# Shaping a minibinder against a Trametes Copia-like domain

A phenylalanine flanked by two tryptophans along one helix marked the binding site on the target, the Retrotransposon Copia-like N-terminal domain-containing protein from Trametes.

Target sequence: MAQSLDFPEMLLWPDYMHLLGHSNWSGWKRRIRLVCETRGLLAHLDGSTPRPMQSAAHAAQVEVWKRNDSWLRFLLAWNIANKVDISVEGIPAADIWHQLLVKYDRI

The starting design was a 64-residue minibinder with two helices joined by a loop.

Starting sequence: SLEDALEELDSREKEFREAIAVLKKRKRESGGSGEHPSPRSLKITKEFSKYLKEQRKKLEKAMQ

In silico complex, binder last:
């Protein structure tokens, strides 16, 4: 029996699955990475796919990058509990992710 | 291609609509007692909605 994970439920998890902090970081990190892997967005998440130079020659690639970034920022913001203090305004998804790694991905 | 871009935009708009519907359903079923959307979540939702609308306009213009 295939496990049914409707796309909305992959994006907007129940409150108990939201990132709370160190206590559930490892499991939450793993789930975010799985969703990204399914969409081919792991490199975007970790910053390995930099924003292309804004130019007429790269306009299509910039729009693809911006679409992926907007989606990923949406995924992250909605699955982090309100008490977690991170900055999201005006920064790419990879910068949000880096903040989380600095805060929680430690020995 | 233009057709590929339209298919991706349609998919992203559907994802967005379904996510918003899930949030509204959860709010109704909890009687408003669940976690409220944070200011950061609301702002990113507004940005994503604006982005989708702008992309729809660009593609519709390209189809003229």

All structures and binding changes described here were computed from predicted interfaces, not measured.

That phenylalanine was the target's Phe74, lying between Trp71 and Trp78, with the charged Glu63, Arg67 and Arg73 on the same helix. Each round made one mutation in the running best, and the mutation was carried forward only if predicted binding improved.

## Round 1: Ile44Arg

Ile44Arg appeared to impair predicted binding. In the binder's second helix, Ile44 had nestled against the target's Arg73, Phe74, Ala77 and Val88, whereas the arginine variant could not be placed reliably. A long, positive side chain probably suited neither this largely nonpolar patch nor the neighboring Arg73.

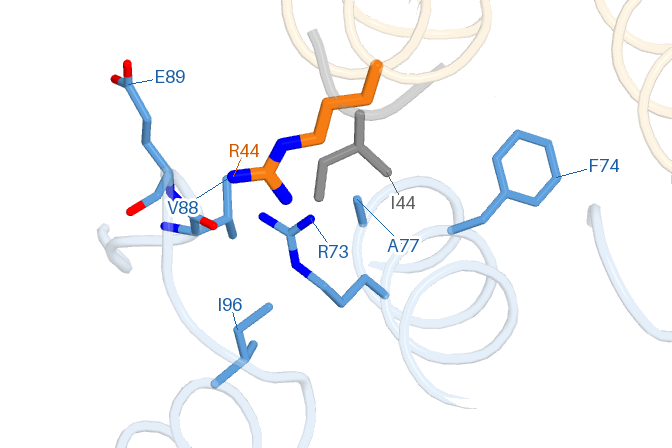
Ile44Arg laid onto the earlier design's pose, with the old side chain gray, the new one orange and target residues, including Arg73, Phe74, Ala77 and Val88, blue. Dashes in these pictures mark polar contacts in a single prediction; only those that persist from model to model count as bonds in the text.

## Round 2: Ala19Gly

With Ala19Gly, the binder was predicted to grip the target about the same. Ala19, in the first helix, had rested on the target's Leu12 and Phe74, while glycine only grazed Met10 and Leu12. The methyl group apparently contributed little here, but removing it gained nothing.

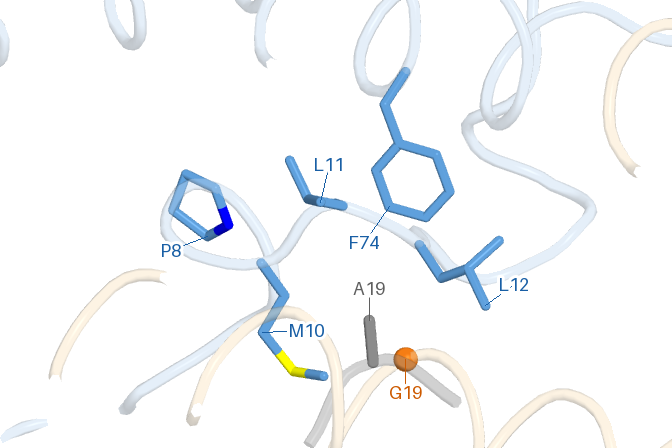
Ala19Gly near the target's Met10, Leu12 and Phe74.

## Round 3: Arg12Glu

In silico, the Arg12Glu variant's affinity declined relative to the running best. Arg12, in the binder's first helix, had leaned on the target's Arg67 and Trp71, close to the like charges of Arg39 and Arg67. Reversing its charge might have been expected to help, yet no dependable bound arrangement emerged. The contacts did not explain this result.

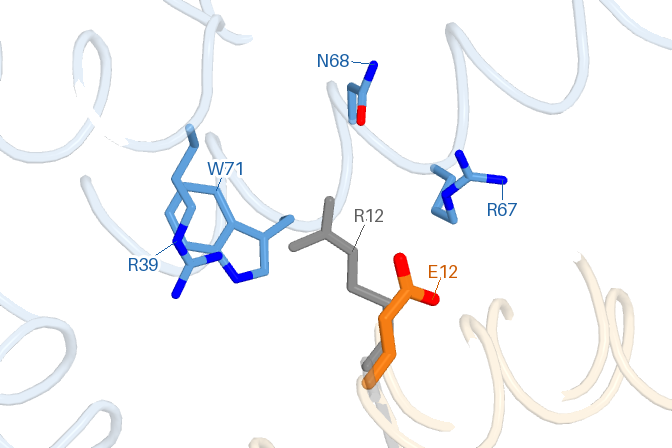
Arg12Glu laid onto the earlier design's pose, beside the target's Arg39, Arg67 and Trp71.

## Round 4: Ile44Val

As for Ile44Val, the modelled binder ended up binding about as well as before. Valine kept isoleucine's contacts with the target's Arg73, Phe74, Ala77 and Val88. Both side chains are nonpolar and branch at the beta carbon, which probably let the smaller one do the same job.

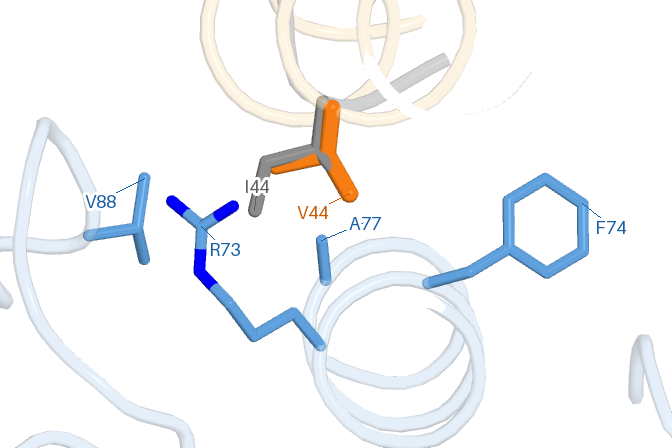
Ile44Val with the target's Arg73, Phe74, Ala77 and Val88.

## Round 5: Glu35Lys

Variant Glu35Lys behaved in the predictions as a binder equivalent to the running best. The loop glutamate had hydrogen-bonded to the backbone of the target's Asn82, close to the negative Asp15. Lysine lay against Asp15 instead, and the binder's Arg12 lost touch with the target's Trp71. Relief of repulsion may have offset the lost contacts.

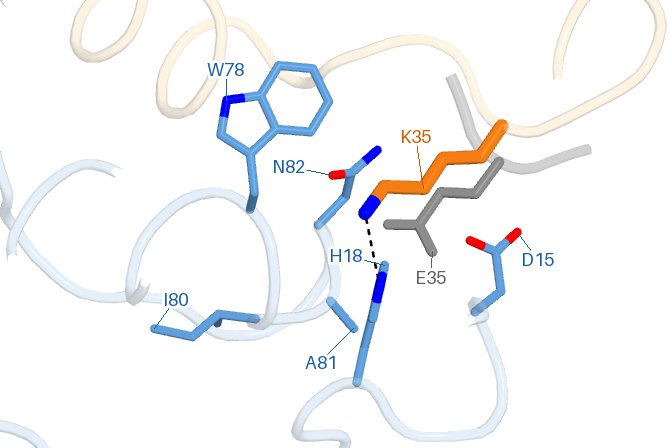
Glu35Lys near the target's Asp15 and Asn82.

## Round 6: Glu47Tyr

Glu47Tyr appeared to weaken computed binding. From the binder's second helix, Glu47 had formed a salt bridge with the target's Arg73, and with tyrosine the complex became uncertain. An aromatic ring can stack against arginine, but here it seemed a poor substitute for a negative charge.

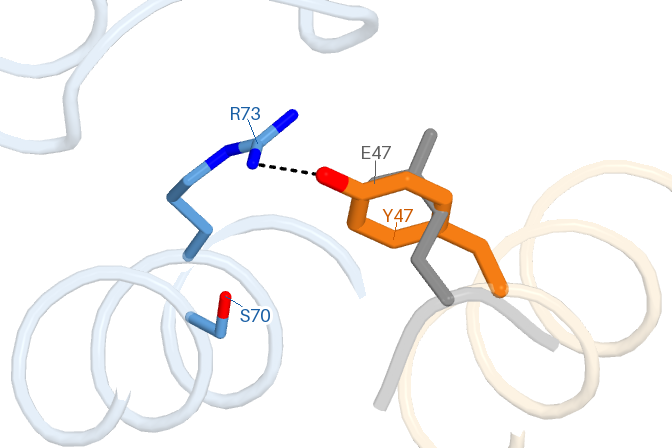
Glu47Tyr beside the target's Ser70 and Arg73.

## Round 7: Ser41Trp

With Ser41Trp, the binder's predicted grip worsened. Ser41, early in the second helix, had hydrogen-bonded to the backbone of the target's Ala77 and touched Trp78. The variant had no trustworthy placement, perhaps because a bulky, rigid ring could not reproduce that close polar contact.

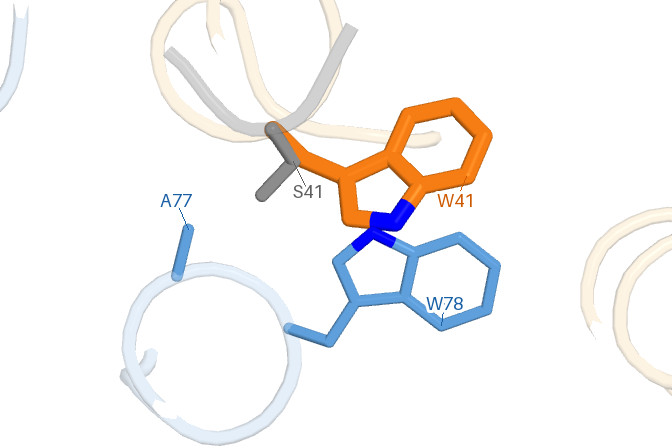
Ser41Trp with the target's Ala77 and Trp78.

## Round 8: Ala19Glu

The Ala19Glu variant's computed affinity fell below that of the running best. Alanine had sat against the target's Leu12 and Phe74, but glutamate yielded no convincing complex. Since glycine had been tolerated, the likely problem was the added charge or bulk beside these nonpolar residues.

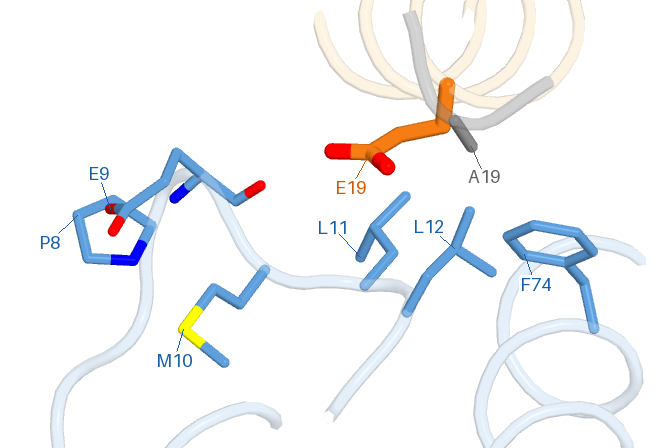
Ala19Glu near the target's Leu11, Leu12 and Phe74.

## Round 9: Phe16Asn

As for Phe16Asn, the binder ended up binding worse in the model. Phe16, in the first helix, had pressed against the target's Phe74, and asparagine left the binding geometry unresolved. A small polar amide was presumably a poor partner for that ring.

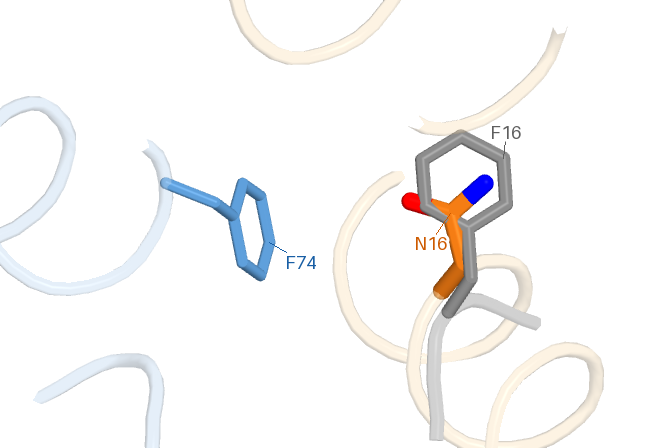
Phe16Asn beside the target's Phe74.

## Round 10: Ser41Leu

Variant Ser41Leu was predicted to be a compromised binder. Serine's contacts with the target's Ala77 and Trp78 gave way to an interface that could not be modelled reliably. Leucine's side chain cannot form hydrogen bonds, and together with the tryptophan result this suggested that hydrophobic bulk was unsuitable here.

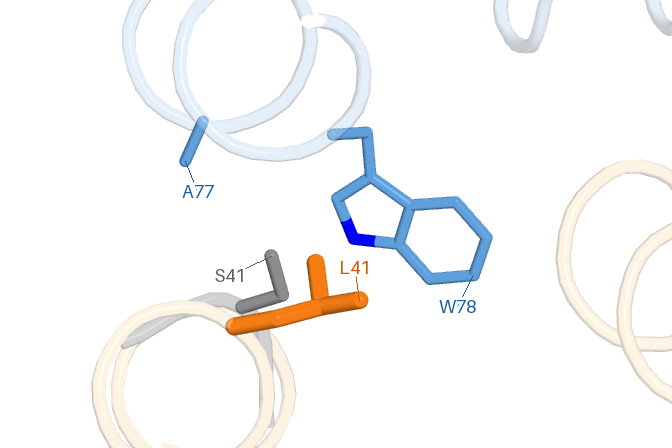
Ser41Leu with the target's Ala77 and Trp78.

## Round 11: Phe16Leu

Phe16Leu appeared to have no effect on predicted binding. Leucine met the target's Phe74, as phenylalanine had. Set against the asparagine result, this implied that the position needed a nonpolar surface but did not need an aromatic one.

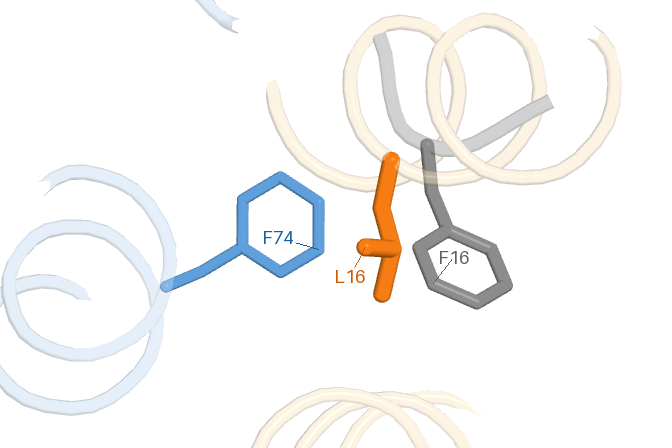
Phe16Leu beside the target's Phe74.

## Round 12: Glu18Gln

With Glu18Gln, the modelled grip stayed about the same. At this first-helix position, both glutamate and glutamine rested against the target's Pro8. The two are similar in shape, and a contact with proline probably had little use for the charge.

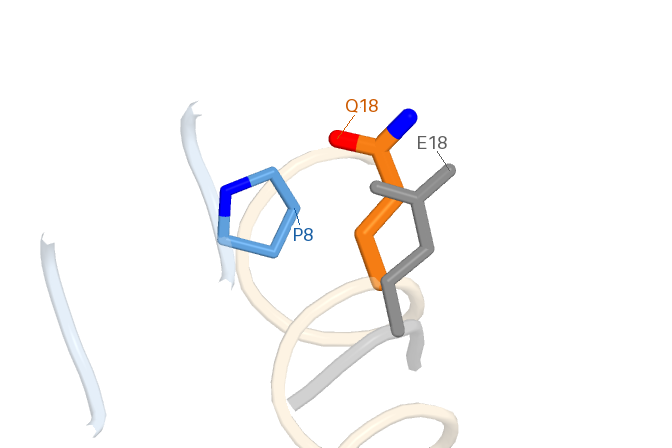
Glu18Gln next to the target's Pro8.

## Round 13: Glu47Arg

In silico, Glu47Arg lowered affinity relative to the running best. It removed the acid that had paired with the target's Arg73, and no credible complex was found. Repulsion between the arginines may have contributed, but the loss of the salt bridge would account for both this result and the tyrosine one.

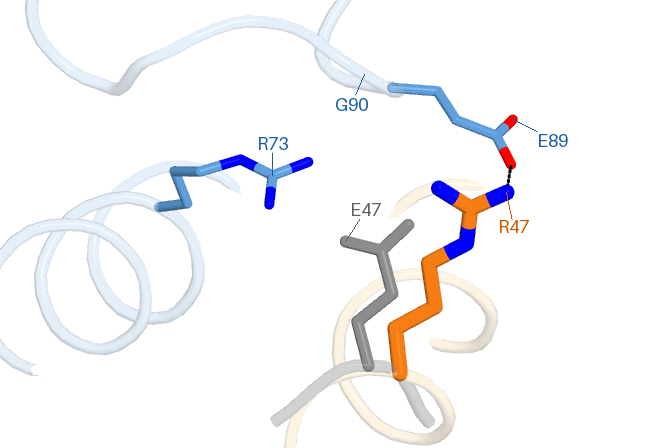
Glu47Arg near the target's Arg73 and Glu89.

## Round 14: Arg12Ile

As for Arg12Ile, predicted binding ended up about where it had been. Isoleucine still touched the target's Arg67 and avoided the repulsion from Arg39 and Arg67, but no longer reached Trp71. These effects may have cancelled. A positive charge seemed dispensable here, although glutamate had not been tolerated.

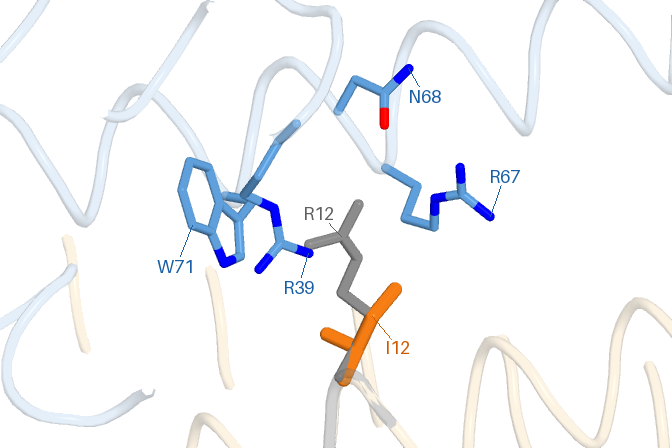
Arg12Ile with the target's Arg39, Arg67 and Trp71.

## Round 15: Phe48Ile

Variant Phe48Ile behaved computationally like the running best. In the binder's second helix, Phe48 had covered the target's Ser70, Trp71 and Phe74, and isoleucine retained Ser70 and Phe74. Among other shifts, the binder's Arg12 left the target's Trp71, and its Ile44 left the target's Phe74. A smaller hydrophobe apparently sufficed, and the starting design remained the running best.

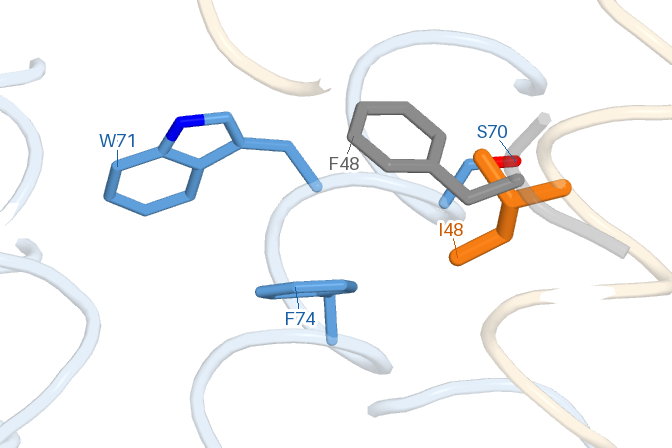
Phe48Ile beside the target's Ser70, Trp71 and Phe74.

## Round 16: Ile44Met

Ile44Met appeared to impair modelled binding. Isoleucine had fitted among the target's Arg73, Phe74, Ala77 and Val88, whereas methionine gave no well-defined complex. With valine tolerated and both arginine and methionine disfavored, the patch seemed to prefer a compact, beta-branched shape over hydrophobicity alone.

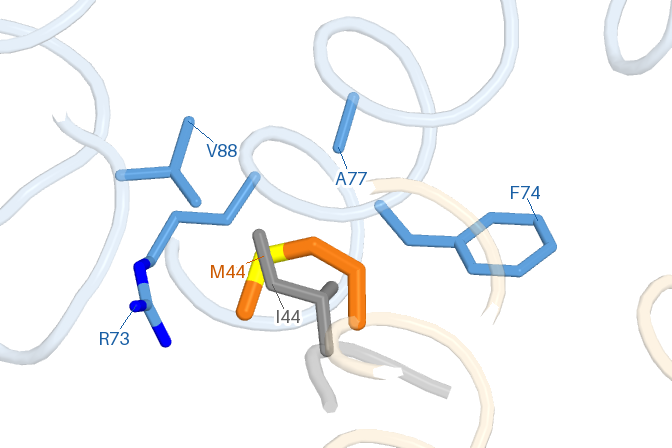
Ile44Met with the target's Arg73, Phe74, Ala77 and Val88.

## Round 17: Ser41Gln

With Ser41Gln, the binder was predicted to grip the target better. Glutamine stayed against the target's Trp78 and hydrogen-bonded to its backbone, where serine had bonded to that of Ala77. Elsewhere, the binder's Arg40 and Tyr51 gained contact with the target's Ala77 and Ser70, respectively, while its Ala19 and Ile44 parted from the target's Phe74 and Val88.

Size alone therefore could not explain the tryptophan and leucine results. A flexible polar side chain could probably reach the backbone in a way that they could not. Ser41Gln was carried forward.

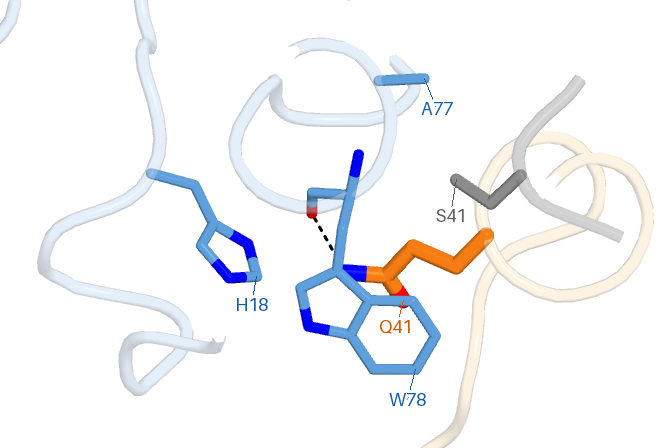
Ser41Gln near the target's His18, Ala77 and Trp78.

## Round 18: Glu15Leu

In silico, the Glu15Leu variant's affinity improved greatly over the running best. Glu15, in the binder's first helix, had hydrogen-bonded to the target's Trp71. Leucine instead settled against the target's Leu11, Leu12 and Phe74, and the binder shifted position. Its Ala19 now met the target's Phe74 and Trp78, while its Phe16 left Phe74, and its Ala19 and Leu23 left the target's Leu12.

Burying leucine in a nonpolar cluster was plausibly worth more than the hydrogen bond, although the rearrangement may also have contributed. Glu15Leu joined Ser41Gln in the running best.

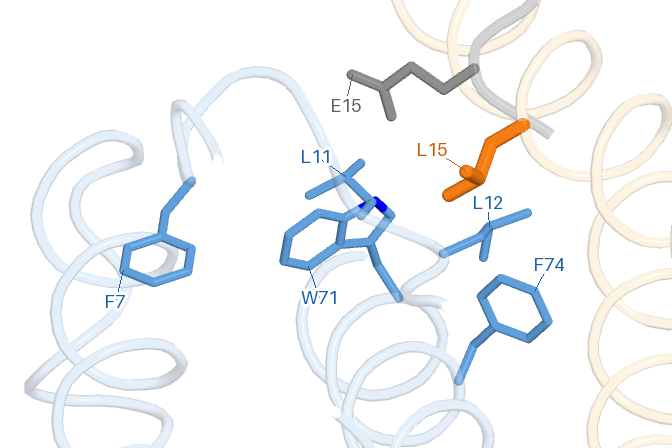
Glu15Leu with the target's Leu11, Leu12, Trp71 and Phe74.

## Round 19: Tyr51Phe

As for Tyr51Phe, the binder ended up binding better in the prediction. By this stage Tyr51, in the second helix, lay against the target's Arg67 and Ser70 without the hydrogen bonds it had made at the start. Phenylalanine kept those contacts and added Lys66. The binder's Gln55 gained a hydrogen bond to the target's Arg67, while its Glu8 lost contact with that residue and its Arg12 no longer sat close to it.

Removing a hydroxyl that had no partner on the target may have let the ring sit more snugly. The mutation was kept.

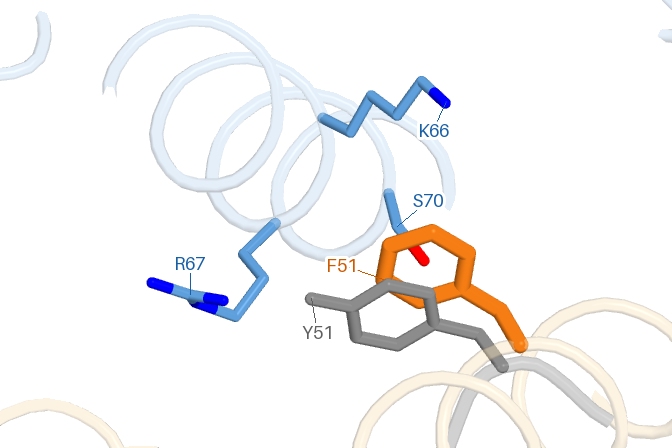
Tyr51Phe beside the target's Lys66, Arg67 and Ser70.

## The final design: Glu15Leu+Ser41Gln+Tyr51Phe

The overall best design was Glu15Leu+Ser41Gln+Tyr51Phe. It was predicted to bind far better than the starting design, through a confidently modelled interface.

Final sequence: SLEDALEELDSREKLFREAIAVLKKRKRESGGSGEHPSPRQLKITKEFSKFLKEQRKKLEKAMQ

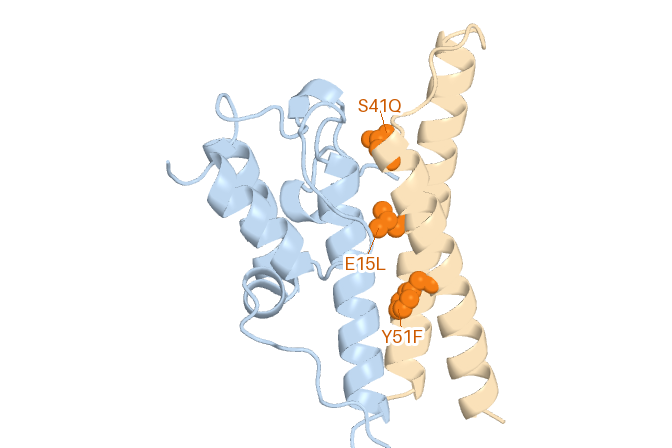
The whole final complex, with the target pale blue, the binder pale orange and the side chains of Glu15Leu+Ser41Gln+Tyr51Phe as orange spheres.

## What this target wants from a binder

The predictions favored a nonpolar core around the target's Phe74. At binder position 15, leucine linked that ring to the target's Leu11 and Leu12. Position 44 suited a compact, beta-branched residue, position 19 a small uncharged one, and position 48 either phenylalanine or isoleucine. Position 16 accepted phenylalanine or leucine, although it was tested only before the binder shifted. Farther along the site, phenylalanine was preferred at position 51, against the target's Lys66, Arg67 and Ser70.

Around this core, the predictions favored specific polar partners: glutamine at binder position 41 for the backbone of the target's Trp78, and glutamate at 47 for the target's Arg73.

They disfavored long side chains at binder position 44, hydrophobic bulk at 41, glutamate at 12 or 19, asparagine at 16 and loss of the acid at 47. Matching a nearby target charge was not enough by itself, since charge reversals at positions 12 and 35 brought no predicted gain.